# Fitting a minibinder to the strands of a DUF1934 protein

An arginine stands out on this DUF1934 domain-containing protein from the Bacillaceae, on a surface built largely of strands. In the starting design, a 75-residue helical minibinder, acidic side chains and a tyrosine gathered around it.

Target sequence: MRQTKIPVWIEMNTAITEEDDTEYTTLKAAGTYSANGGLTVVNFTEESEEVGETKTLITITGDKVSIKRSGGFEMKQVFIKNQPTENVYRHPYGTMHMETSTHAMTFSPLTTGSPAELTISYTVTLNQAQSRRHALTLRVQEESNG

Starting binder: MSDDDDDDEKREKFRQYAIKLLEKILSNGKMVKSFRKEYEKDLKFLKDNPNASRSEILDIFQDAFLYYYEIARHR

Co-folded model of the target and the binder:
Amino acid sequence: MRQTKIPVWIEMNTAITEEDDTEYTTLKAAGTYSANGGLTVVNFTEESEEVGETKTLITITGDKVSIKRSGGFEMKQVFIKNQPTENVYRHPYGTMHMETSTHAMTFSPLTTGSPAELTISYTVTLNQAQSRRHALTLRVQEESNG
Amino acid sequence: MSDDDDDDEKREKFRQYAIKLLEKILSNGKMVKSFRKEYEKDLKFLKDNPNASRSEILDIFQDAFLYYYEIARHR
Repeated sequence: MRQTKIPVWIEMNTAITEEDDTEYTTLKAAGTYSANGGLTVVNFTEESEEVGETKTLITITGDKVSIKRSGGFEMKQVFIKNQPTENVYRHPYGTMHMETSTHAMTFSPLTTGSPAELTISYTVTLNQAQSRRHALTLRVQEESNG
Repeated sequence: MSDDDDDDEKREKFRQYAIKLLEKILSNGKMVKSFRKEYEKDLKFLKDNPNASRSEILDIFQDAFLYYYEIARHR
């Protein structure tokens, strides 16, 4: 399969809400974007003072989004609208499995003059007694000519 | 066999690791109040209960680790 990887800027916004209070963060990174045959792949590297470099791979199809992170902690998240899925975090003290319920998921592909945008609204259930509402927005912009 | 000693040592190491993670999370002065209150309660529980079970430690750790990974490590 031959794909053209487009250099891009990534802006990823993450929000976690519990008891009407919301924590926000924004990550900005450089990466690549490719699309072929209904599959979109976004790659980028993020840096954390504690764990160093983390590589993120996001794959997007019509009904499914997968996010895999490696390099620091290992993590895989799968999002399918209206289906429970498993978030997996691998840590020295064990593999943590958390249930994800995806409520809304939209994707607009990268076009000339328009950034790509992925939005996912979901709930993570911890030990059945706690749940948190998450919102993830990923904006993907072709690198500026300049 | 030394399985019981090994399990208790692993549990204690896990408890200490979770404590350090919570202390790291709580060192952020701009943390939203309700999240701060939650993790302060969790930290107190782990410190006050040196014999907390692995399951009790794991419940606290999963929550704190998710918050750390998604929010705090970017700050």

All structures and mutation effects here were computed, not measured. Each trial was compared with the parent sequence, the best design up to that point. Mutated residues always belong to the binder, and their contact partners to the target.

## The acidic strands and the third helix

The first trial put threonine in place of both Val32, in a loop against the target's Asp21 and Glu23, and Ser34, which hydrogen-bonded to Asp21 from the second helix. The binder bearing these mutations was predicted to engage the target more tightly, and became the parent sequence. Thr32 added a hydrogen bond to Glu23, while Thr34 kept Asp21 and also packed against Glu18 and Glu19. Hydroxyls plausibly suit this acidic patch, though neither mutation was tested alone.

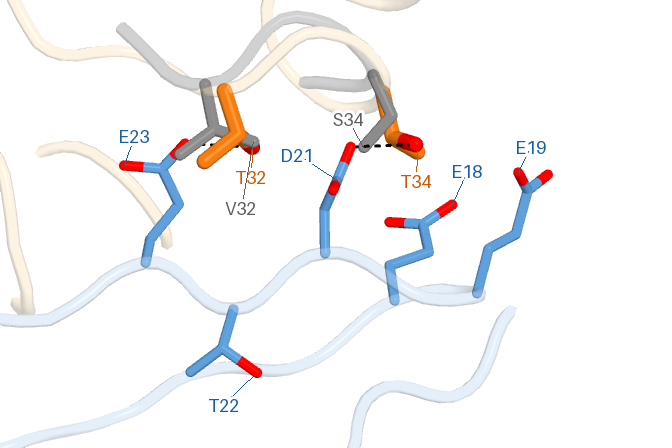
Threonines at 32 and 34 near the target's Glu18, Asp21 and Glu23, with old side chains gray, new ones orange and target residues blue. Here and below, any dashes link polar atoms that lie close in one sampled model; only those that persist from model to model count as bonds in the text.

Next came serine in place of Thr34, beside those same acids, and alanine in place of Gln62, which rested on the target's Met96 from the third helix. Predicted binding was essentially unaffected, and the parent stayed. Ser34 still hydrogen-bonded to Asp21 and Ala62 still touched Met96, suggesting that threonine's extra methyl at 34 was dispensable.

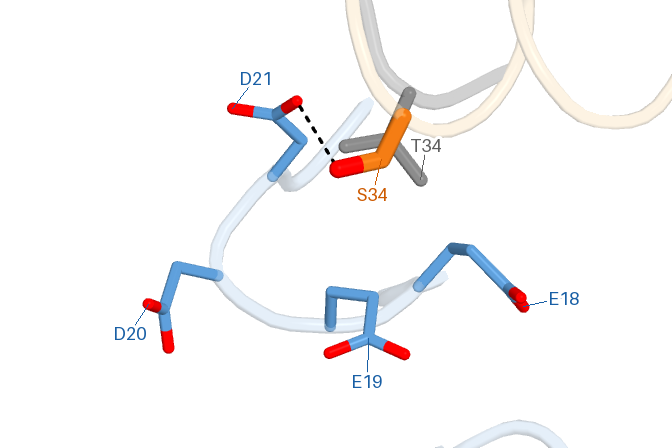
Serine in place of Thr34, with the target's Glu18, Glu19 and Asp21.

Along the third helix, tyrosine went in place of Leu66, which touched the target's Met98, and alanine in place of Glu70, which touched Ile16 and paired with Arg69. Modelled binding stayed about where it was, so neither was kept. Tyr66 spread onto Val124, Leu126 and Arg132 and hydrogen-bonded to His134, while Ala70 lost the salt bridge. Gain and loss may have cancelled.

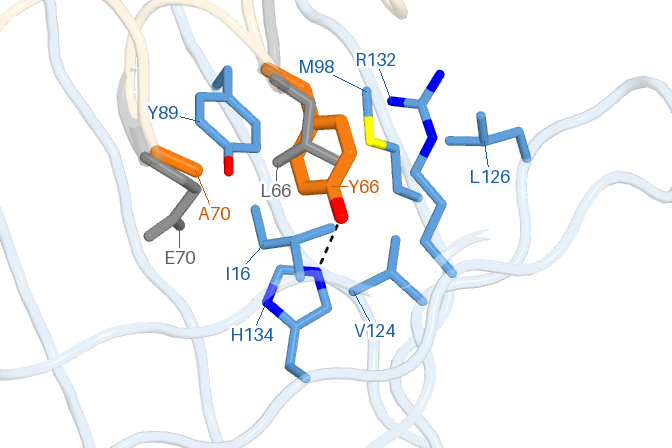
Tyrosine at 66 and alanine at 70, near the target's Ile16, Met98 and His134.

Another trial combined glutamate in place of Tyr39, a hydrogen-bond partner of the target's Arg132, with phenylalanine in place of Gln62, over Met96. The change seemed to hurt predicted binding and was dropped. Glu39 found no lasting partner, Phe62 lay against Tyr89, His91 and Met96, and the binder's Thr32 lost its hydrogen bonds to Glu23. Either the added charge or the bulky ring may have shifted the fit.

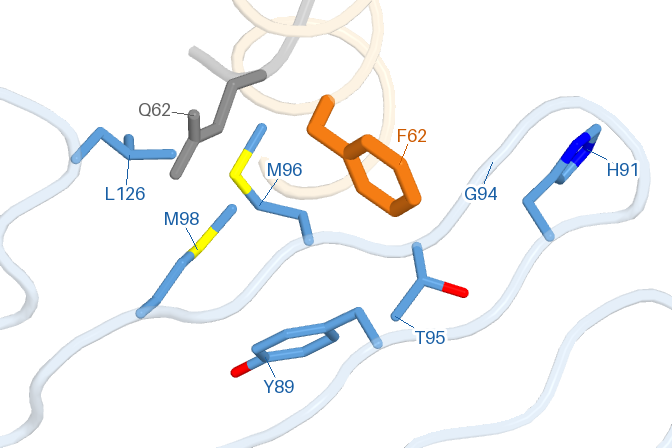
Phenylalanine in place of Gln62, with the target's Tyr89, His91 and Met96.

Isoleucine was then tried in place of Phe14, a first-helix residue against the target's Tyr93, with leucine in place of Ile71, which covered Ile16, Glu23, Thr25 and their neighbors. The target was expected to find this a much unchanged partner, and the parent stood. Ile14 still met Tyr93 and Leu71 kept the main contacts, so a similarly hydrophobic side chain apparently sufficed at each.

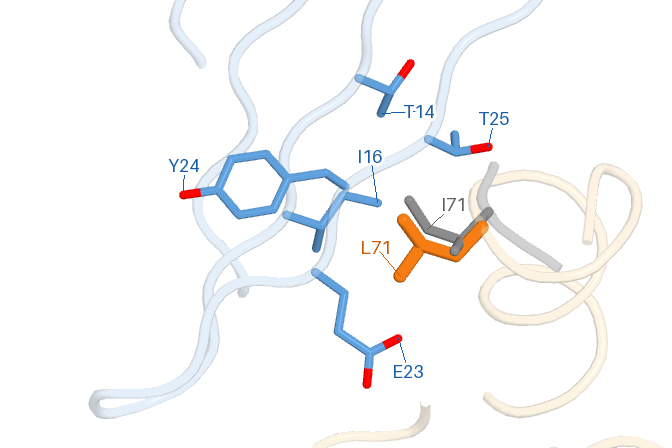
Leucine in place of Ile71, with the target's Ile16, Glu23 and Thr25.

## Around the target's Met96 and Met98

Threonine in place of Lys24, which formed a salt bridge with the target's Glu50, was paired with methionine in place of Leu66, on Met98. This binder engaged the target about as tightly as the parent in the prediction, and was not kept. Thr24 fell out of contact, while Met66 extended to Val124 and Leu126. Perhaps the bridge mattered little, or the extra packing offset its loss.

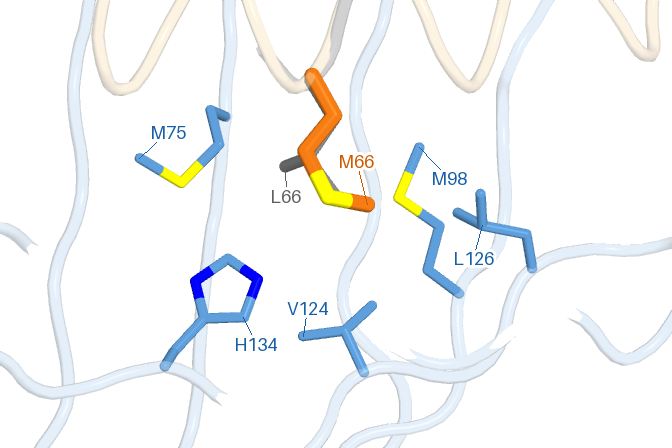
Methionine in place of Leu66, with the target's Met98, Val124 and Leu126.

The next trial put isoleucine in place of both Phe61, which lay on the target's His91 and Met96, and Gln62, also on Met96. Computed binding suffered, and the parent was retained. Ile61 touched Tyr93 instead, Ile62 met Tyr89 and Met96, and the binder's Arg54 lost its hydrogen bond to the Tyr93 backbone. Losing the flat ring could explain this, as could adjacent beta-branched residues, which helices tend to dislike.

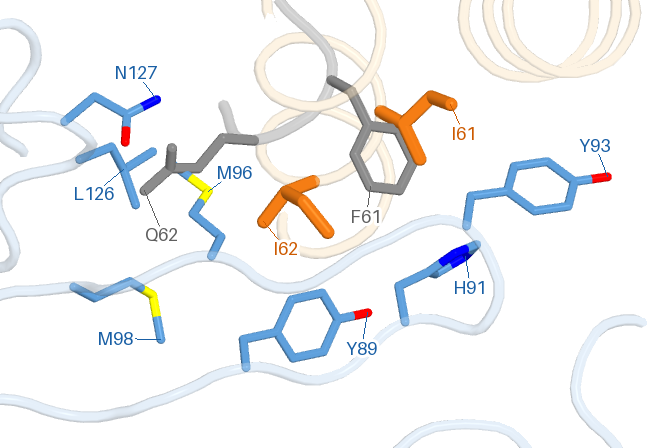
Isoleucines at 61 and 62, near the target's His91, Tyr93 and Met96.

## The target's arginines and their surroundings

Serine went in place of Asp63, which touched the target's Leu126 and paired with Arg132. Alongside it came aspartate in place of Tyr69, which packed on the target's Arg69, Phe73 and Met75. Predicted binding got better, and this became the parent sequence.

Ser63 hydrogen-bonded to Arg132. Asp69 formed a salt bridge with the target's Arg69, which the binder's Glu70 gave up, and hydrogen-bonded to Tyr89. A short acid looks well matched to that arginine and hydroxyl, but the credit cannot be divided between the mutations.

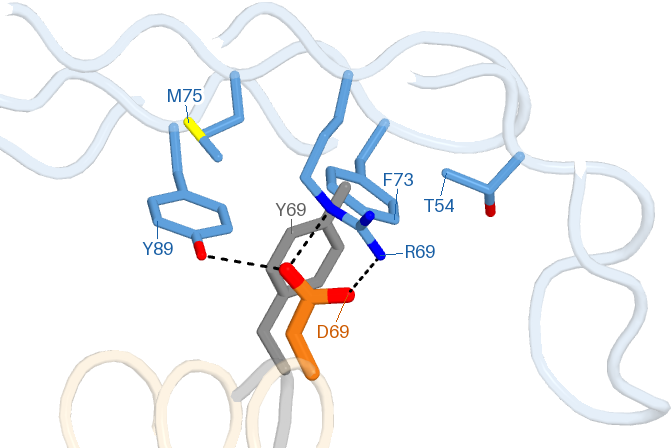
Aspartate in place of Tyr69, with the target's Arg69, Phe73 and Tyr89.

Glutamate was tried in place of Asp48, a second-helix residue with no regular target contact. The mutation seemed to do next to nothing for modelled binding and was left behind. Glu48 also stayed clear of the target, which probably explains the indifference.

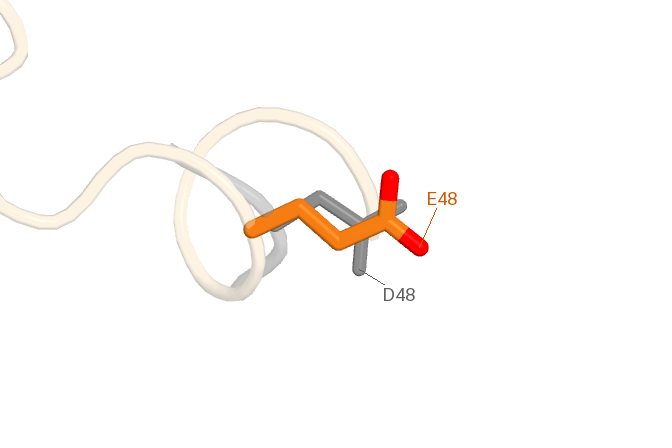
Glutamate in place of Asp48, with no target residue near enough to draw.

Then came histidine in place of Leu66, which by now touched the target's Tyr89 and Met98. With this engineered in, the target was predicted to find the binder a tighter partner, making it the new parent sequence. His66 kept Met98 and hydrogen-bonded to Arg132, while the binder's Gln62 gained contacts with Leu126 and the Asn127 backbone. A compact ring that both packs and hydrogen-bonds seems to suit this spot. Tyrosine and methionine had brought no gain, though in an earlier parent and with other mutations.

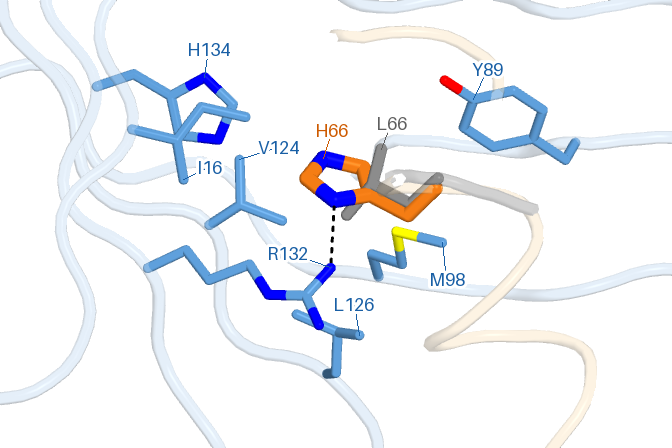
Histidine in place of Leu66, with the target's Met98, Arg132 and His134.

## The flanks of the site

Histidine in place of Lys30, a loop residue grazing the target's Glu23, was combined with lysine in place of Ile71, which packed on Ile16, Glu23 and Thr25. This binder was predicted to engage the target far less tightly, and was discarded. His30 remained marginal. Lys71 paired with Glu23 and hydrogen-bonded to the Tyr24 backbone, but left Ile16. Since leucine had been tolerated, the likelier culprit was a charge where hydrophobic packing was needed.

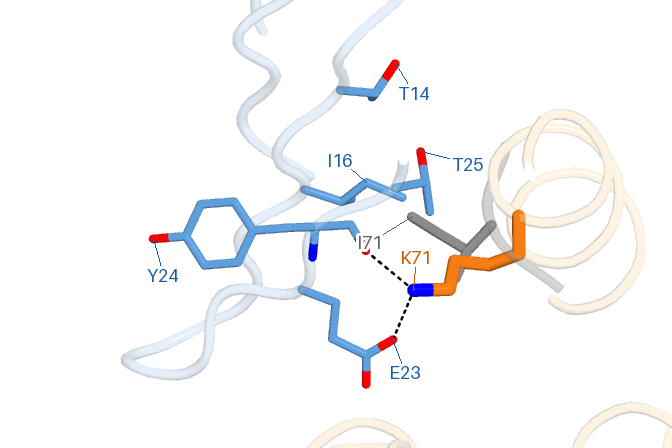
Lysine in place of Ile71, with the target's Ile16, Glu23 and Tyr24.

Glutamine went in place of Glu38, which paired with the target's Arg132 and hydrogen-bonded to Gln130, but also sat near the like-charged Glu18. Computed binding was largely unaffected, and the parent stayed. Gln38 kept the bond to Gln130; removing the charge probably gave up an attraction and a repulsion of similar worth.

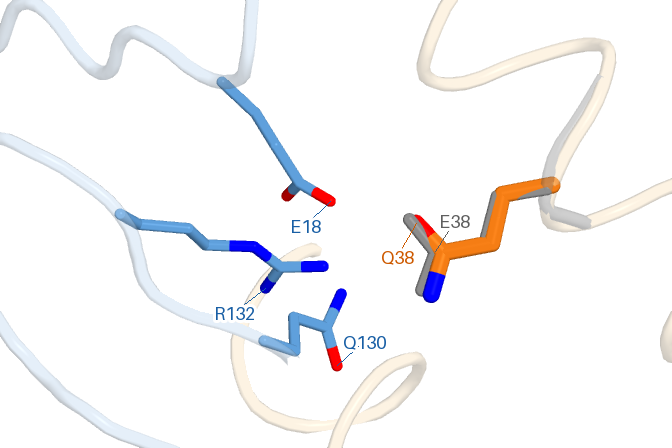
Glutamine in place of Glu38, with the target's Glu18, Gln130 and Arg132.

Near the end of the third helix, valine went in place of Arg73, which paired with the target's Glu46 and hydrogen-bonded to Thr54, close to the like-charged Arg69. Predicted binding got worse, so the arginine stayed. Val73 only brushed Ser48. The lost polar links evidently outweighed any relief from repulsion.

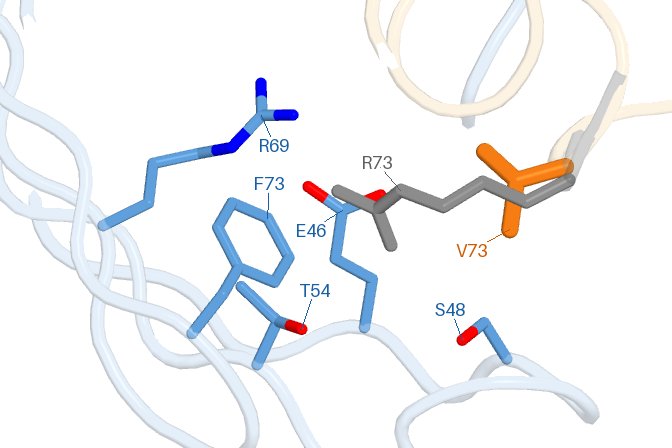
Valine in place of Arg73, with the target's Glu46, Ser48 and Thr54.

Phenylalanine in place of Tyr39 came with methionine in place of Glu70. The tyrosine had hydrogen-bonded to the target's Arg132, and the glutamate had packed on Ile16 and His134. The pair seemed to make little difference to predicted binding and was not adopted. Phe39 scarcely reached Arg132, and Met70 kept the same packing. Apparently neither the hydroxyl at 39 nor the charge at 70 was essential.

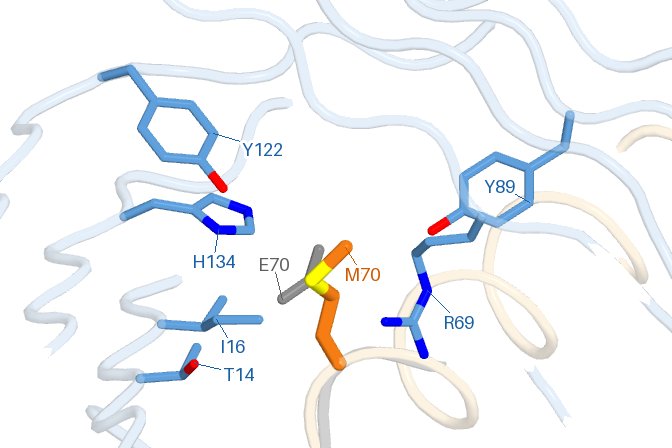
Methionine in place of Glu70, with the target's Ile16 and His134.

## The target's Glu46, Val51 and aromatic patch

Leucine was tried in place of Phe14, against the target's Tyr93, with tyrosine in place of Arg73, the partner of Glu46 and Thr54. The target was expected to find this a looser partner, and the parent held. Leu14 still touched Tyr93. Tyr73 packed on Val51 and kept a hydrogen bond to Thr54, but could not supply the salt bridge, the probable cause given the valine result.

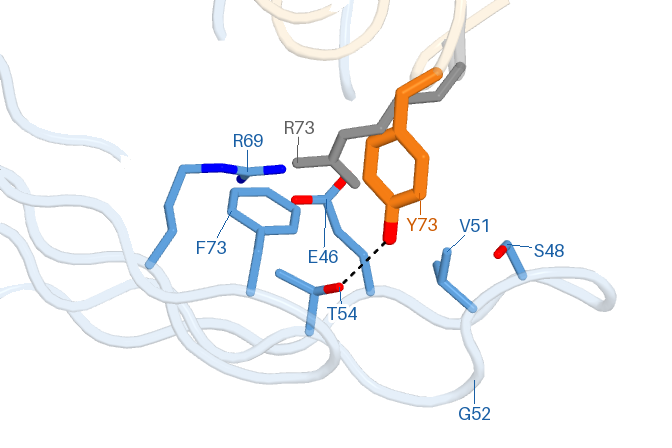
Tyrosine in place of Arg73, with the target's Glu46, Val51 and Thr54.

Alanine went in place of Gln62, which now touched the target's Met96, Met98 and Leu126 and hydrogen-bonded to the backbones of His97 and Asn127. With it came tryptophan in place of Tyr68, on Glu50 and Val51. Modelled engagement was about as tight as the parent's, and neither was carried forward. Ala62 retained only Met96, while Trp68 added Ser48. Unless tryptophan compensated, glutamine's network was worth less than it looked.

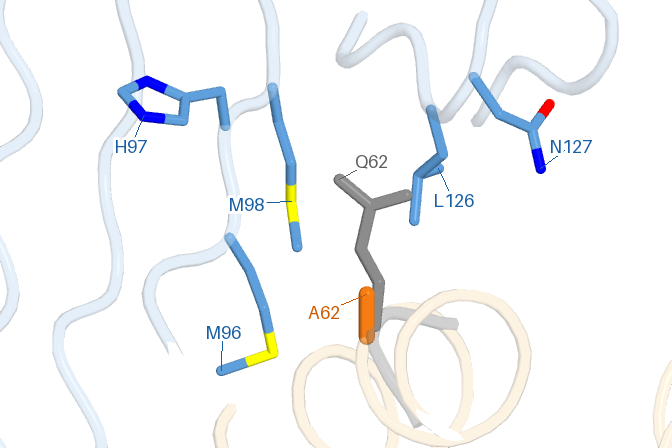
Alanine in place of Gln62, with the target's Met96, His97 and Asn127.

Tyrosine in place of Phe61, on the target's His91 and Met96, was paired with aspartate in place of Phe65, which nestled among Val51, Phe73, Tyr89 and His91. Predicted binding suffered badly, and the pair was rejected. The variant could not be placed reliably, so its contacts are unknown. Burying a charge among those largely nonpolar side chains was the likeliest problem, though Tyr61 may have contributed.

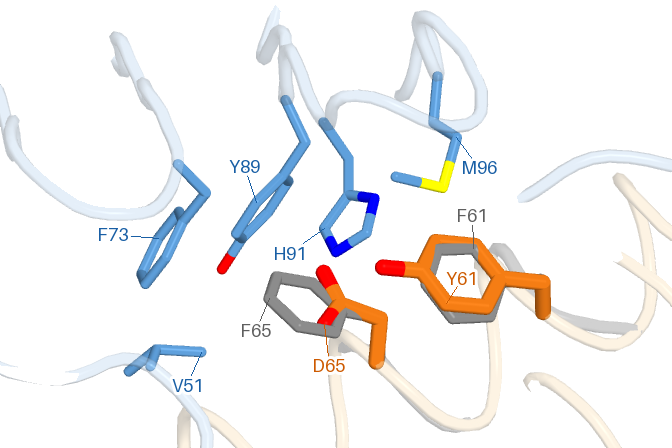
Aspartate at 65 and tyrosine at 61, laid onto the parent's pose near the target's Phe73, Tyr89 and His91.

Phenylalanine was tried alone in place of Arg73, the residue linked to the target's Glu46 and Thr54. Computed binding got much worse, and the parent was unchanged. The ring packed on Val51 but made neither polar link. Every replacement here lost the Glu46 bridge, pointing to a need for positive charge, though the contacts do not explain why phenylalanine cost more than valine.

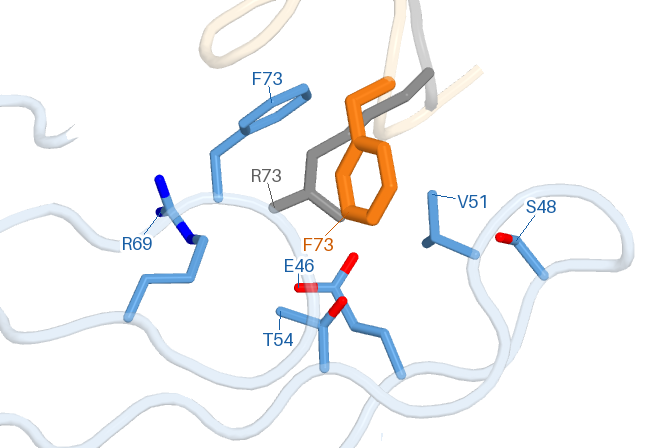
Phenylalanine in place of Arg73, with the target's Glu46, Val51 and Thr54.

## What the target wants

The best design carried Thr32, Thr34, Ser63, His66 and Asp69, and was predicted to bind far better than the start, with a confidently modelled interface.

Final binder: MSDDDDDDEKREKFRQYAIKLLEKILSNGKMTKTFRKEYEKDLKFLKDNPNASRSEILDIFQSAFHYYDEIARHR

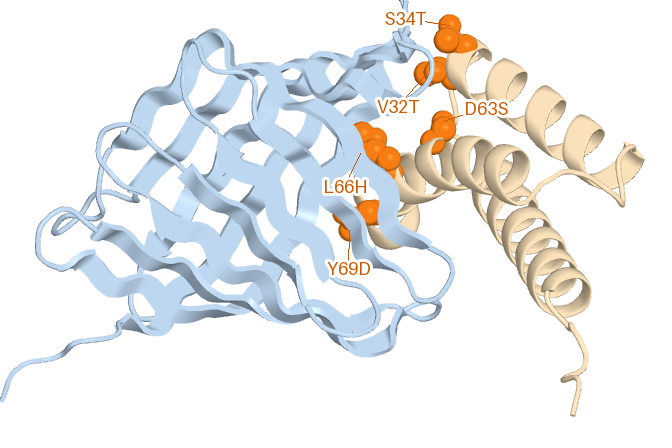
The final complex, with the target pale blue, the binder pale orange and side chains that differ from the start as orange spheres.

The predictions favored a third helix that combined hydrophobic packing with well-placed polar groups. They pointed to phenylalanines at binder positions 61 and 65 for the patch around the target's Tyr89, His91 and Met96, and isoleucine or leucine at 71 over Ile16. The clearest single-mutation evidence supported histidine at 66, between the target's Met98 and Arg132, and arginine at 73, facing Glu46.

Also favored, as pairs, were aspartate at 69, facing the target's Arg69, with serine at 63, and small hydroxyl side chains at 32 and 34 along the acidic strand. Binder positions 14, 24, 38, 48 and 70 looked more forgiving.

The predictions argued against replacing Arg73 with an uncharged residue and, from paired mutations, against charge at 65 or 71 and bulky hydrophobics at 62. Extra contacts alone did not reliably improve predicted binding; matching the local chemistry seemed to matter more.